Redesigning an antibody Fv against a PemK/MazF family toxin

The target is an Actinomycetes toxin of the PemK/MazF family, a group best known for cutting RNA; the sequence used may be one domain of it.

Target sequence: MRQIYKVPLDKVRPVLVLTRSGARRILKYVTVAPIVSTSSGRLSELKVGKSNGLGGDAYVSLDNVQTIEARLLDKPIGSLSEEQEKELARKITLAYDLEIFEDNS

The binder is an antibody Fv, a heavy and a light variable domain, with residues numbered sequentially along each chain.

Starting design: VH: EVQLVESGGGLVQPGGSLRLSCAASGFTTKVKIFHWVRQAPGKGLEWVAATNILTGRTTYADSVKGRFTISADTSKNTAYLQMNSLRAEDTAVYYCARVKDQYNNSLYYWGQGTLVTVSS VL: DIQMTQSPSSLSASVGDRVTITCRASQSSIFDTAWYQQKPGKAPKLLIYSASNLNSGVPSRFSGSRSGTDFTLTISSLQPEDFATYYCQQDDNPLTFGQGTKVEIK

Predicted starting complex, target first:
Amino acid sequence: MRQIYKVPLDKVRPVLVLTRSGARRILKYVTVAPIVSTSSGRLSELKVGKSNGLGGDAYVSLDNVQTIEARLLDKPIGSLSEEQEKELARKITLAYDLEIFEDNS
Amino acid sequence: EVQLVESGGGLVQPGGSLRLSCAASGFTTKVKIFHWVRQAPGKGLEWVAATNILTGRTTYADSVKGRFTISADTSKNTAYLQMNSLRAEDTAVYYCARVKDQYNNSLYYWGQGTLVTVSS
Amino acid sequence: DIQMTQSPSSLSASVGDRVTITCRASQSSIFDTAWYQQKPGKAPKLLIYSASNLNSGVPSRFSGSRSGTDFTLTISSLQPEDFATYYCQQDDNPLTFGQGTKVEIK
């Protein structure tokens, strides 16, 4: 399950790690999505909350992903649920207008 | 011993400029996020700006955007607040503060403040 | 911006009283809250972080709690040295403080 960390950006902010877990230990930089308290109402947001280690309702913003140094990922504060993982995949597809074209050859 | 020492306060005319410094010493944490918080005489606390001196990332209160610039010298473990176009309402004690770690934005360390007076 | 509405703005109480100060956030916040004590002529001092955790060196008569958007600082038995102004703080963008509660000893 993808983990949520607090990282020292301009101030301490919660982020969801988007970089796949197998690469985090190798890469110097990782991609994260910020977690914010106010919903924009956009389809590119994933709802998270207390079950994920946060103080209350919050939203993963897939429109504002950032690259940070991997070493800033110290101790996780929480993780997504299995249902939130499925919804994340759908939201990423929507946020970036992705299509998967399968070739059955 | 952990210390935050502000300097650079004083008397200035409206429209003038001042530069405040906040020098940190005795810190062992890798997290170097500095905050400026001000308090007008007889009034409450007002957050002004924050910076991570390792990355240069900054954020400002709306009341100071475009007039104040926060900067840093990482080799001196020092944050600066350049205050331009000062107004009477900027009169306050300016505190420097730092977070303790990367897990919350609580202002654990405080300096003793430096007074800025903006008057004709 | 998230506003922190702090109440009461002032109160008078006797030594030994239980004192409760509240803050209400204008929106649900995912970031932590803190409580500060400030005595005249001094810098603020952190009392409570992450809504309910007592900072090191702070007397156990201080406690904090959260219920939704409501945050509470409690002093279980007021002491003479607790005469001060108390501020709540939320840590979203921008950081904002409550307007303060002045606690006076009768």

Every structure and every outcome below is a computer prediction; no assay has been run, and whether any of these designs really binds is unknown.

The site centers on a target stretch from K6 to P14, where two strand segments flank a loop holding L9, D10 and K11. Around it lie the strand residues I35, A58, Q66 and T67, the loop residues S37, G55, D74 and K75, and L72 from a helix. The surface mixes greasy patches (P8, L9, V12) with basic residues (K6, K11, R13, K75) and two acids (D10, D74).

In the starting model, the heavy chain covers much of this stretch. Heavy I33 lies against target P8 and K11, the side chain of heavy N52 hydrogen-bonds to the backbone of P8 and L9, and heavy Q102, Y103 and N105 reach K6, P8, V12, L72, D74 and K75. On the light chain, I30 and F31 sit near target P14, D32 forms a salt bridge with K6, and D91 and D92 reach K11 and S37.

1. Trial 1 is the swap heavy R57K in CDR-H2, and predicted affinity is about unchanged, so the starting design remains the running best. Arginine lies along target L9 and D10 and hydrogen-bonds to Q66; lysine keeps only the D10 contact. The likely reason for the tolerance is that lysine preserves a positive charge beside acidic D10. Light D92 also picks up a backbone hydrogen bond to target K11.

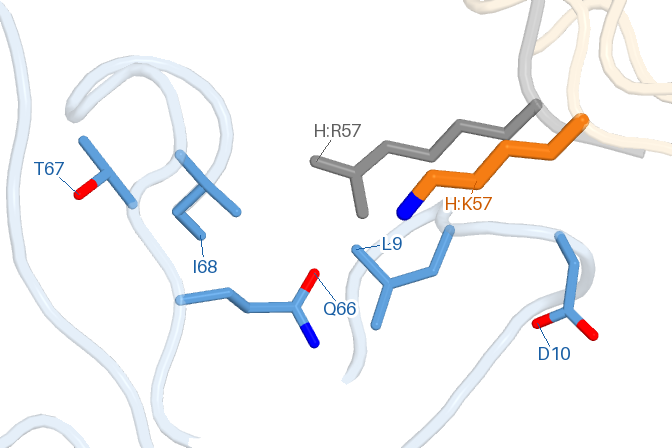
Close-up of heavy R57K with target L9, D10, Q66, T67 and I68; the old side chain is gray, the new one orange and the target's residues blue. Each close-up shows one of several predicted models, with close polar atoms joined by dashes; only those that persist from model to model count as bonds in the text.

2. Trial 2 makes the swap heavy Q102M in CDR-H3. The modelled interface deteriorates, and the swap is dropped. The glutamine side chain hydrogen-bonds to the backbone of target K6 and L72 and rests against P8, whereas the model cannot place methionine there with confidence. Methionine is similar in length but, presumably to its cost here, has no polar group to replace those hydrogen bonds.

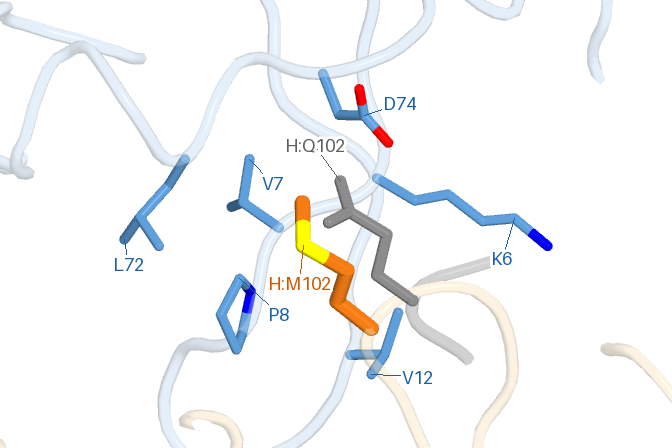
Close-up of heavy Q102M with target K6, V7, P8, V12, L72 and D74.

3. Trial 3 tests heavy N104T, also in CDR-H3, and no real change in affinity is predicted; the running best stands. Asparagine only grazes target V12, and so does threonine. With so little contact on either side of the swap, a neutral result is unsurprising. Light D92 again gains its backbone hydrogen bond to target K11, so that bond alone does not signal a better design.

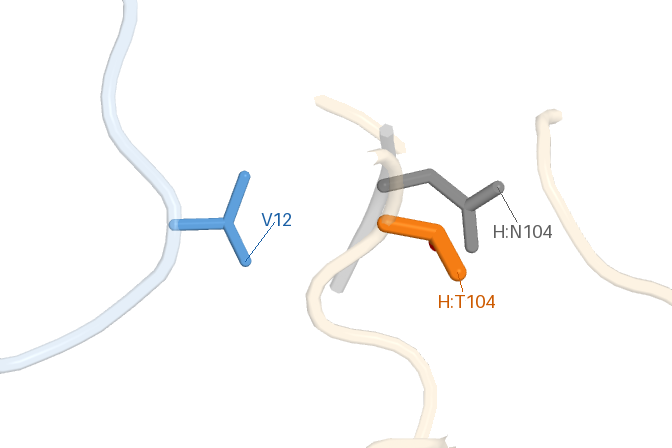
Close-up of heavy N104T with target V12.

4. Trial 4 is heavy V99I, at the start of CDR-H3, and it brings a predicted gain in affinity, becoming the new running best. Valine has no lasting contact with the target, and isoleucine just reaches V12. Elsewhere, heavy I33 now also touches target D10, the heavy R57 side chain hydrogen-bonds to the backbone of T67, and light D92 gains the K11 bond already seen in neutral trials. The slight direct contact does not explain the result; a small shift in the loop is possible but unproven.

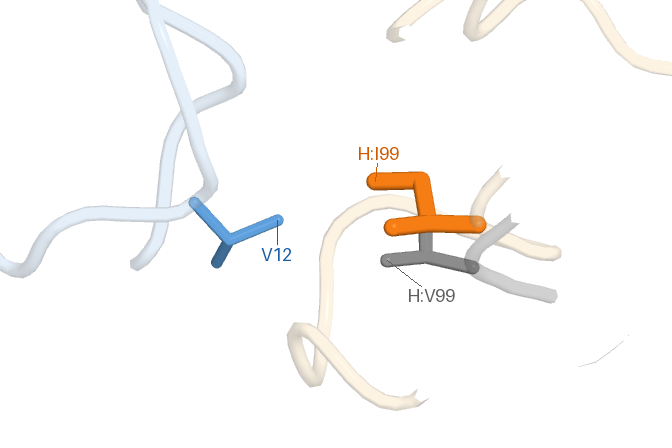
Close-up of heavy V99I with target V12.

5. Trial 5 swaps heavy T58L in CDR-H2. Predicted affinity stays level with the running best, which is kept. Threonine and leucine both make only marginal contact with target D10, so the extra greasy bulk probably finds little to cover. Around it, heavy Y103 gains contact with target D74 and light I30 with I35, while heavy R57 loses its hydrogen bond to T67.

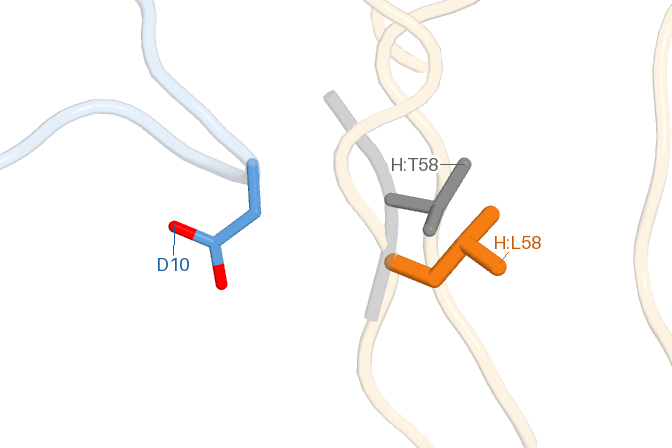
Close-up of heavy T58L with target D10.

6. Trial 6 is heavy N105A in CDR-H3, and a large loss in affinity is predicted; the swap is not carried forward. Asparagine lies against target K11 and V12, and its side chain hydrogen-bonds to the V12 backbone. Alanine has no dependable position in the model. It is probably too small, and lacks the polar group, to do asparagine's job.

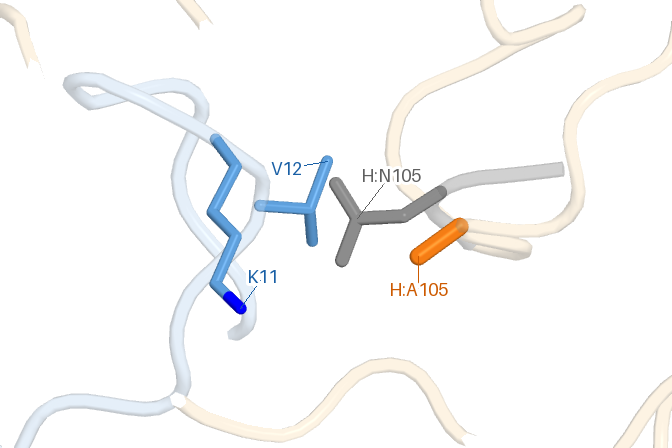
Close-up of heavy N105A with target K11 and V12.

7. Trial 7 combines heavy R57E in CDR-H2 with heavy Q102N in CDR-H3. Together they are expected to reduce affinity, and the running best is unchanged. Glutamate still lies along target L9 and D10 but loses arginine's hydrogen bond to the T67 backbone. Asparagine keeps the P8 contact but loses glutamine's hydrogen bonds to K6 and L72, perhaps because it is shorter. The pair does not show which swap costs more.

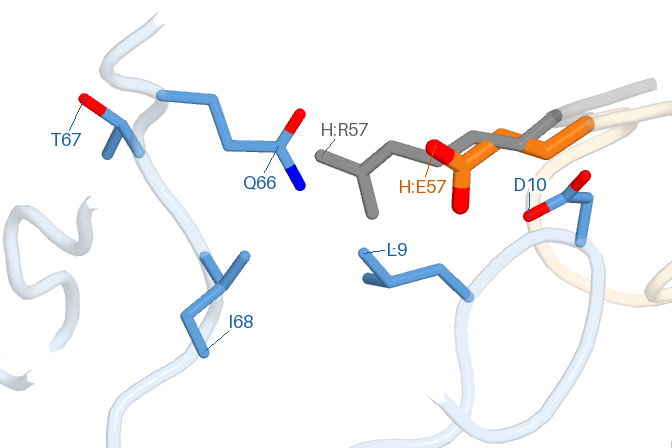
Close-up of heavy R57E with target L9, D10, Q66, T67 and I68.

8. Trial 8 tries heavy I33L in CDR-H1, and the modelled interface neither improves nor deteriorates; isoleucine is retained. Both side chains touch target P8, D10 and K11. The two are alike in size and greasiness, which probably accounts for the tie, even though heavy R57 loses its hydrogen bond to the T67 backbone.

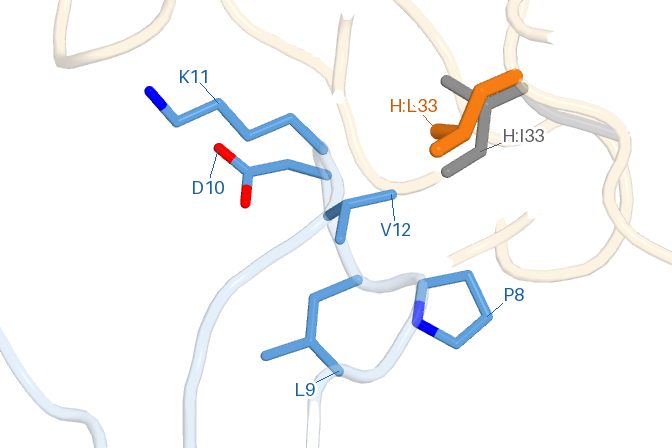
Close-up of heavy I33L with target P8, L9, D10, K11 and V12.

9. Trial 9 returns to heavy 105 with the swap N105Y. Predicted affinity is much lower, and asparagine stays. Its contacts with target K11 and V12, and its side-chain hydrogen bond to the V12 backbone, have no reliable replacement, since the model is unsure where tyrosine goes. Tyrosine can hydrogen-bond, but it is far bulkier and may simply not fit.

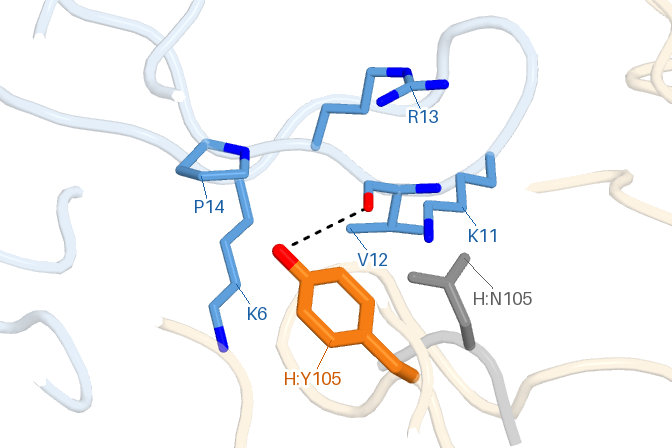
Close-up of heavy N105Y with target K6, K11, V12, R13 and P14.

10. Trial 10 turns to the light chain with D92V in CDR-L3. This is a predicted loss, and the swap is discarded. Aspartate makes a backbone hydrogen bond to target K11 and a side-chain one to S37; valine keeps only faint contact with both. Valine's side chain can neither hydrogen-bond nor offer a negative charge near K11, a plausible cause. Nearby, light I30 trades G56 for I35 and L54, and heavy R57 loses its bond to T67.

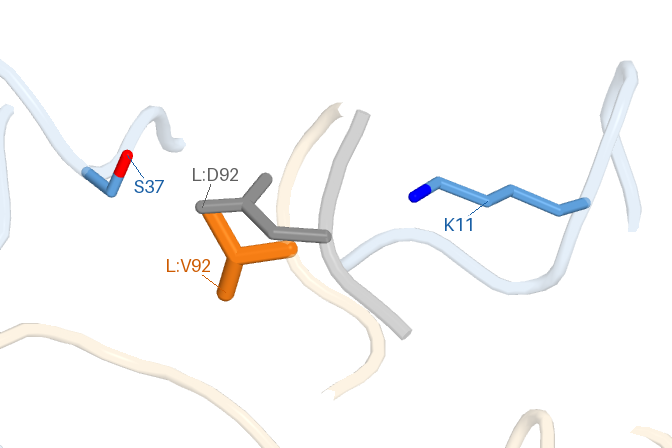
Close-up of light D92V with target K11 and S37.

11. Trial 11 makes the swap heavy T55L in CDR-H2. The modelled interface improves, and this design becomes the running best. Threonine has no lasting contact with the target, while leucine lies against L9, a greasy match that likely helps. In the same model, heavy V31 reaches target P8, and heavy Y103 touches D74 and hydrogen-bonds through its side chain to the K75 backbone. Heavy R57 gives up its bond to T67.

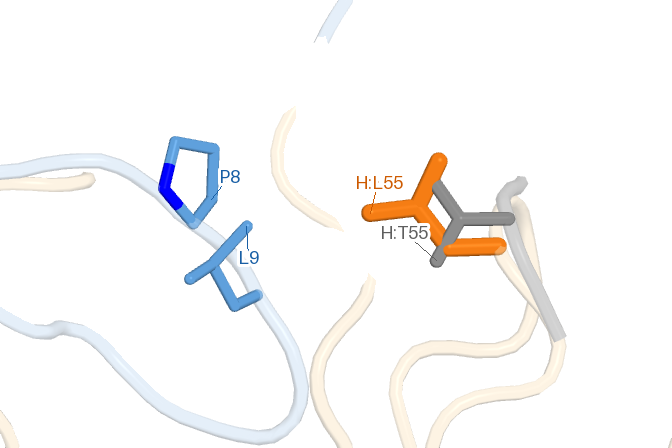
Close-up of heavy T55L with target P8 and L9.

12. Trial 12 pairs heavy I33V with heavy N105F. Affinity is expected to fall steeply, and neither swap is kept. Isoleucine's contacts with target P8 and K11, and asparagine's with K11 and V12, give way to side chains the model cannot settle. Phenylalanine is bulky and cannot make asparagine's side-chain hydrogen bond, which may contribute, but the share due to I33V cannot be read from this pair.

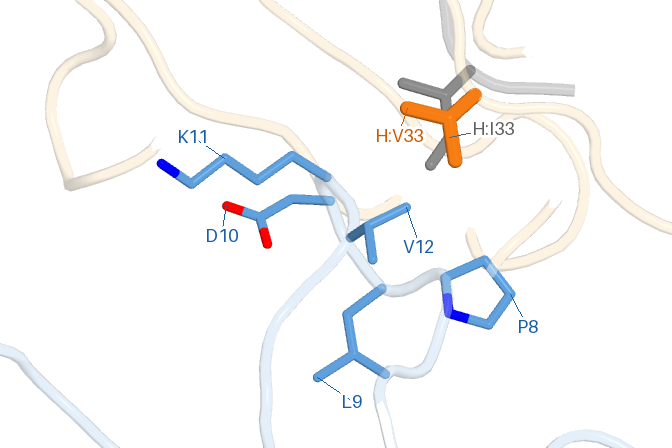
Close-up of heavy I33V with target P8, L9, D10, K11 and V12.

13. Trial 13 joins light D92G and light N93D, neighbors in CDR-L3. Predicted affinity is essentially the same, so the running best does not move. Glycine loses the side-chain hydrogen bond to target S37 but keeps the backbone one to K11. At light 93, asparagine only brushes target K11 and R13, whereas aspartate forms salt bridges with both. A loss at one position may be offset by a gain at the other, though the pair cannot prove it.

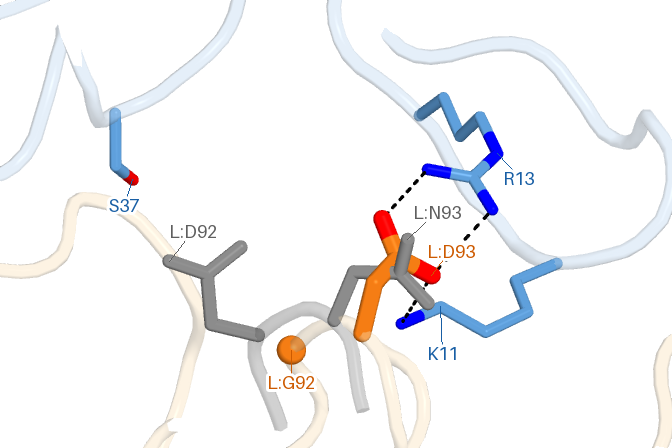
Close-up of light D92G and light N93D with target K11, R13 and S37.

14. Trial 14 combines heavy N52I in CDR-H2 with heavy Y103T in CDR-H3, and the outcome is a large predicted loss; both are dropped. Asparagine's side chain hydrogen-bonds to the backbone of target P8 and L9. Tyrosine bonds to K6 through its own backbone and to D74 and the K75 backbone through its side chain. Neither replacement is placed with confidence. Isoleucine cannot hydrogen-bond through its side chain and threonine is much shorter than tyrosine, so either could be at fault.

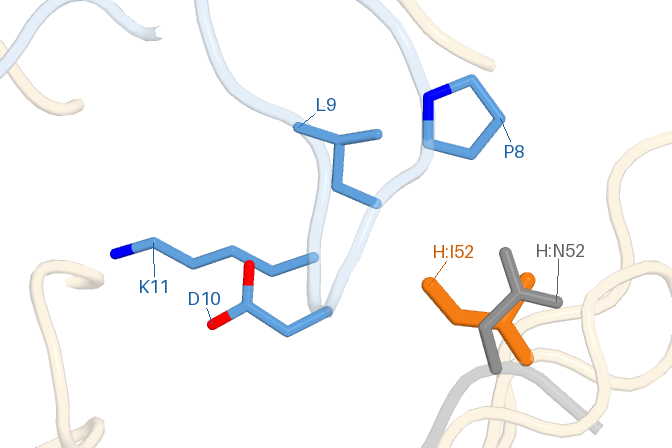
Close-up of heavy N52I with target P8, L9, D10 and K11.

15. Trial 15 pairs heavy Q102V with light D92V. The modelled interface deteriorates badly, and the running best is kept. Heavy V102 still touches target P8 but loses the hydrogen bonds to K6 and L72, as expected of a side chain with no polar group. Light V92 keeps its backbone bond to K11 and exchanges the S37 hydrogen bond for simple contact. Heavy V31 and Y103 also lose contacts with P8, D74 and K75. The pair alone does not divide the blame.

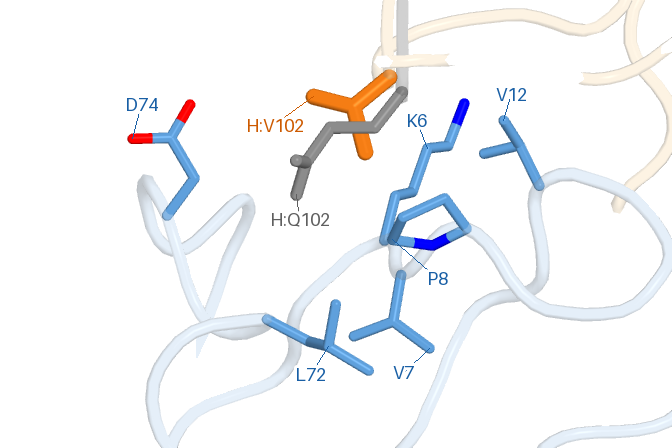
Close-up of heavy Q102V with target K6, V7, P8, V12, L72 and D74.

16. Trial 16 is heavy Q102V alone, and predicted affinity is again far lower; glutamine remains. The P8 contact survives, but the side-chain hydrogen bonds to the backbone of target K6 and L72 disappear, which valine has no means to restore. The same contacts of heavy V31 with P8 and heavy Y103 with D74 and K75 are lost. This swap is therefore enough by itself for a large predicted drop.

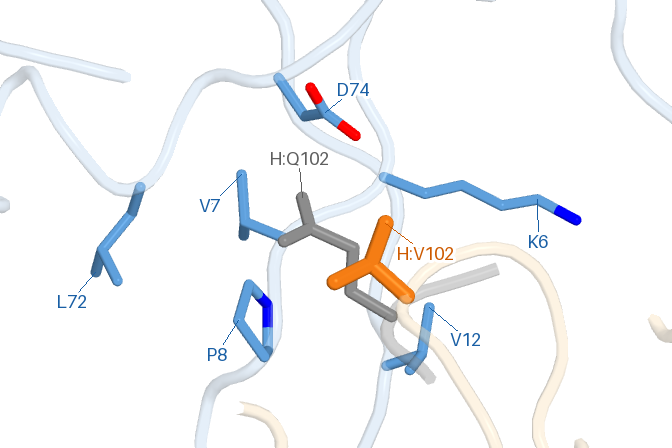
Close-up of heavy Q102V on its own, with target K6, V7, P8, V12, L72 and D74.

17. Trial 17 changes heavy I33T in CDR-H1, and a severe loss of affinity is predicted, so isoleucine stays. Isoleucine sits firmly against target P8 and K11; threonine makes only weak contact with L9, D10 and K11. Being smaller and more polar, it probably covers the greasy P8 surface poorly. Heavy V31 and Y103 lose their contacts with P8, D74 and K75 here too.

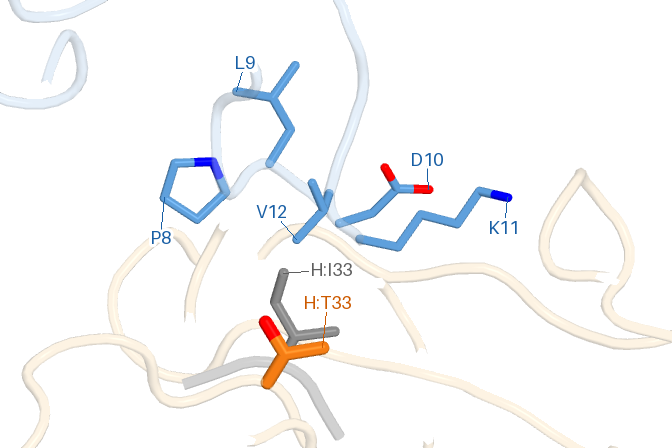
Close-up of heavy I33T with target P8, L9, D10, K11 and V12.

18. Trial 18 combines heavy S106A in CDR-H3 with light N93D in CDR-L3. The pair is expected to enhance affinity and becomes the running best. Heavy 106 has no lasting target contact before or after. Light D93 forms salt bridges with target K11 and R13, where asparagine made only passing contact. Opposite charges offer a plausible reason, but neither swap was tested alone, so the gain belongs to the pair.

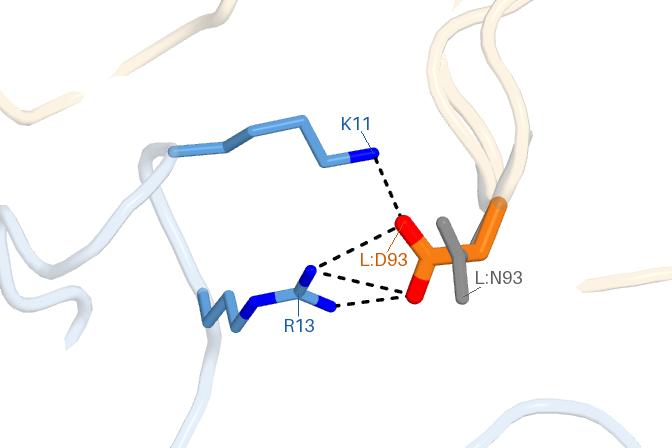
Close-up of light N93D with target K11 and R13.

The overall best is this last design, which carries heavy V99I, T55L and S106A and light N93D. Its predicted affinity is far higher than the starting design's, though the modelled interface is only moderately confident.

Final design: VH: EVQLVESGGGLVQPGGSLRLSCAASGFTTKVKIFHWVRQAPGKGLEWVAATNILLGRTTYADSVKGRFTISADTSKNTAYLQMNSLRAEDTAVYYCARIKDQYNNALYYWGQGTLVTVSS VL: DIQMTQSPSSLSASVGDRVTITCRASQSSIFDTAWYQQKPGKAPKLLIYSASNLNSGVPSRFSGSRSGTDFTLTISSLQPEDFATYYCQQDDDPLTFGQGTKVEIK

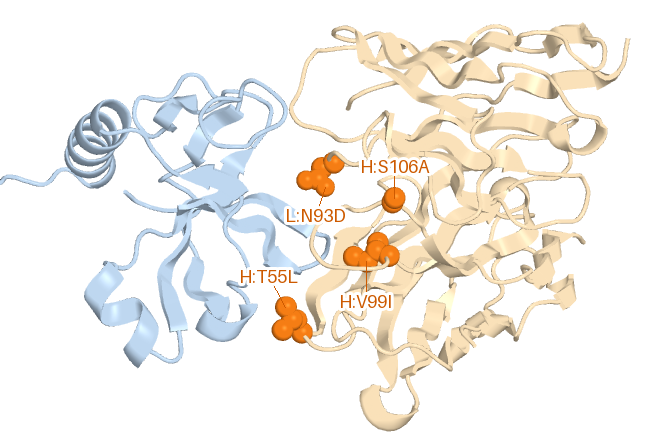
The whole final complex, with the target pale blue, the binder pale orange and the side chains that differ from the start shown as orange spheres.

What this target wants from a binder, as far as the predictions go, is a close polar and greasy fit along K6 to V12, with acids facing its basic residues. Heavy Q102 and N105 look like the firmest anchors. At 102, methionine and valine each lose out alone, and asparagine does so within a pair; the predictions favor glutamine's length and its hydrogen bonds to the backbone of K6 and L72. At 105, alanine and tyrosine each bring a large predicted loss, so asparagine is best left alone.

Heavy 33 needs a greasy side chain against P8 and K11. Isoleucine and leucine score alike and threonine fails; valine was seen only beside a damaging change at 105. Heavy 55 favors leucine over L9. Heavy 57 accepts arginine or lysine near D10, while glutamate was tried only in a losing pair. Heavy N52 and Y103 make several hydrogen bonds and were changed only together, with a large predicted loss, so caution is wise at both.

On the light chain, acids suit the basic patch. D92 should not become valine; glycine was tolerated only alongside N93D. Aspartate at 93 appears in one neutral pair and one improved pair, which is promising but not isolated. Light D32, in its salt bridge with K6, was never varied.

Heavy 58 and 104, at the margin of the contact, tolerated the single swaps tried and offer little leverage so far. Heavy V99I helped with almost no direct contact, a reminder that contacts do not explain every prediction. The most useful next tests would be light N93D and heavy S106A, each alone.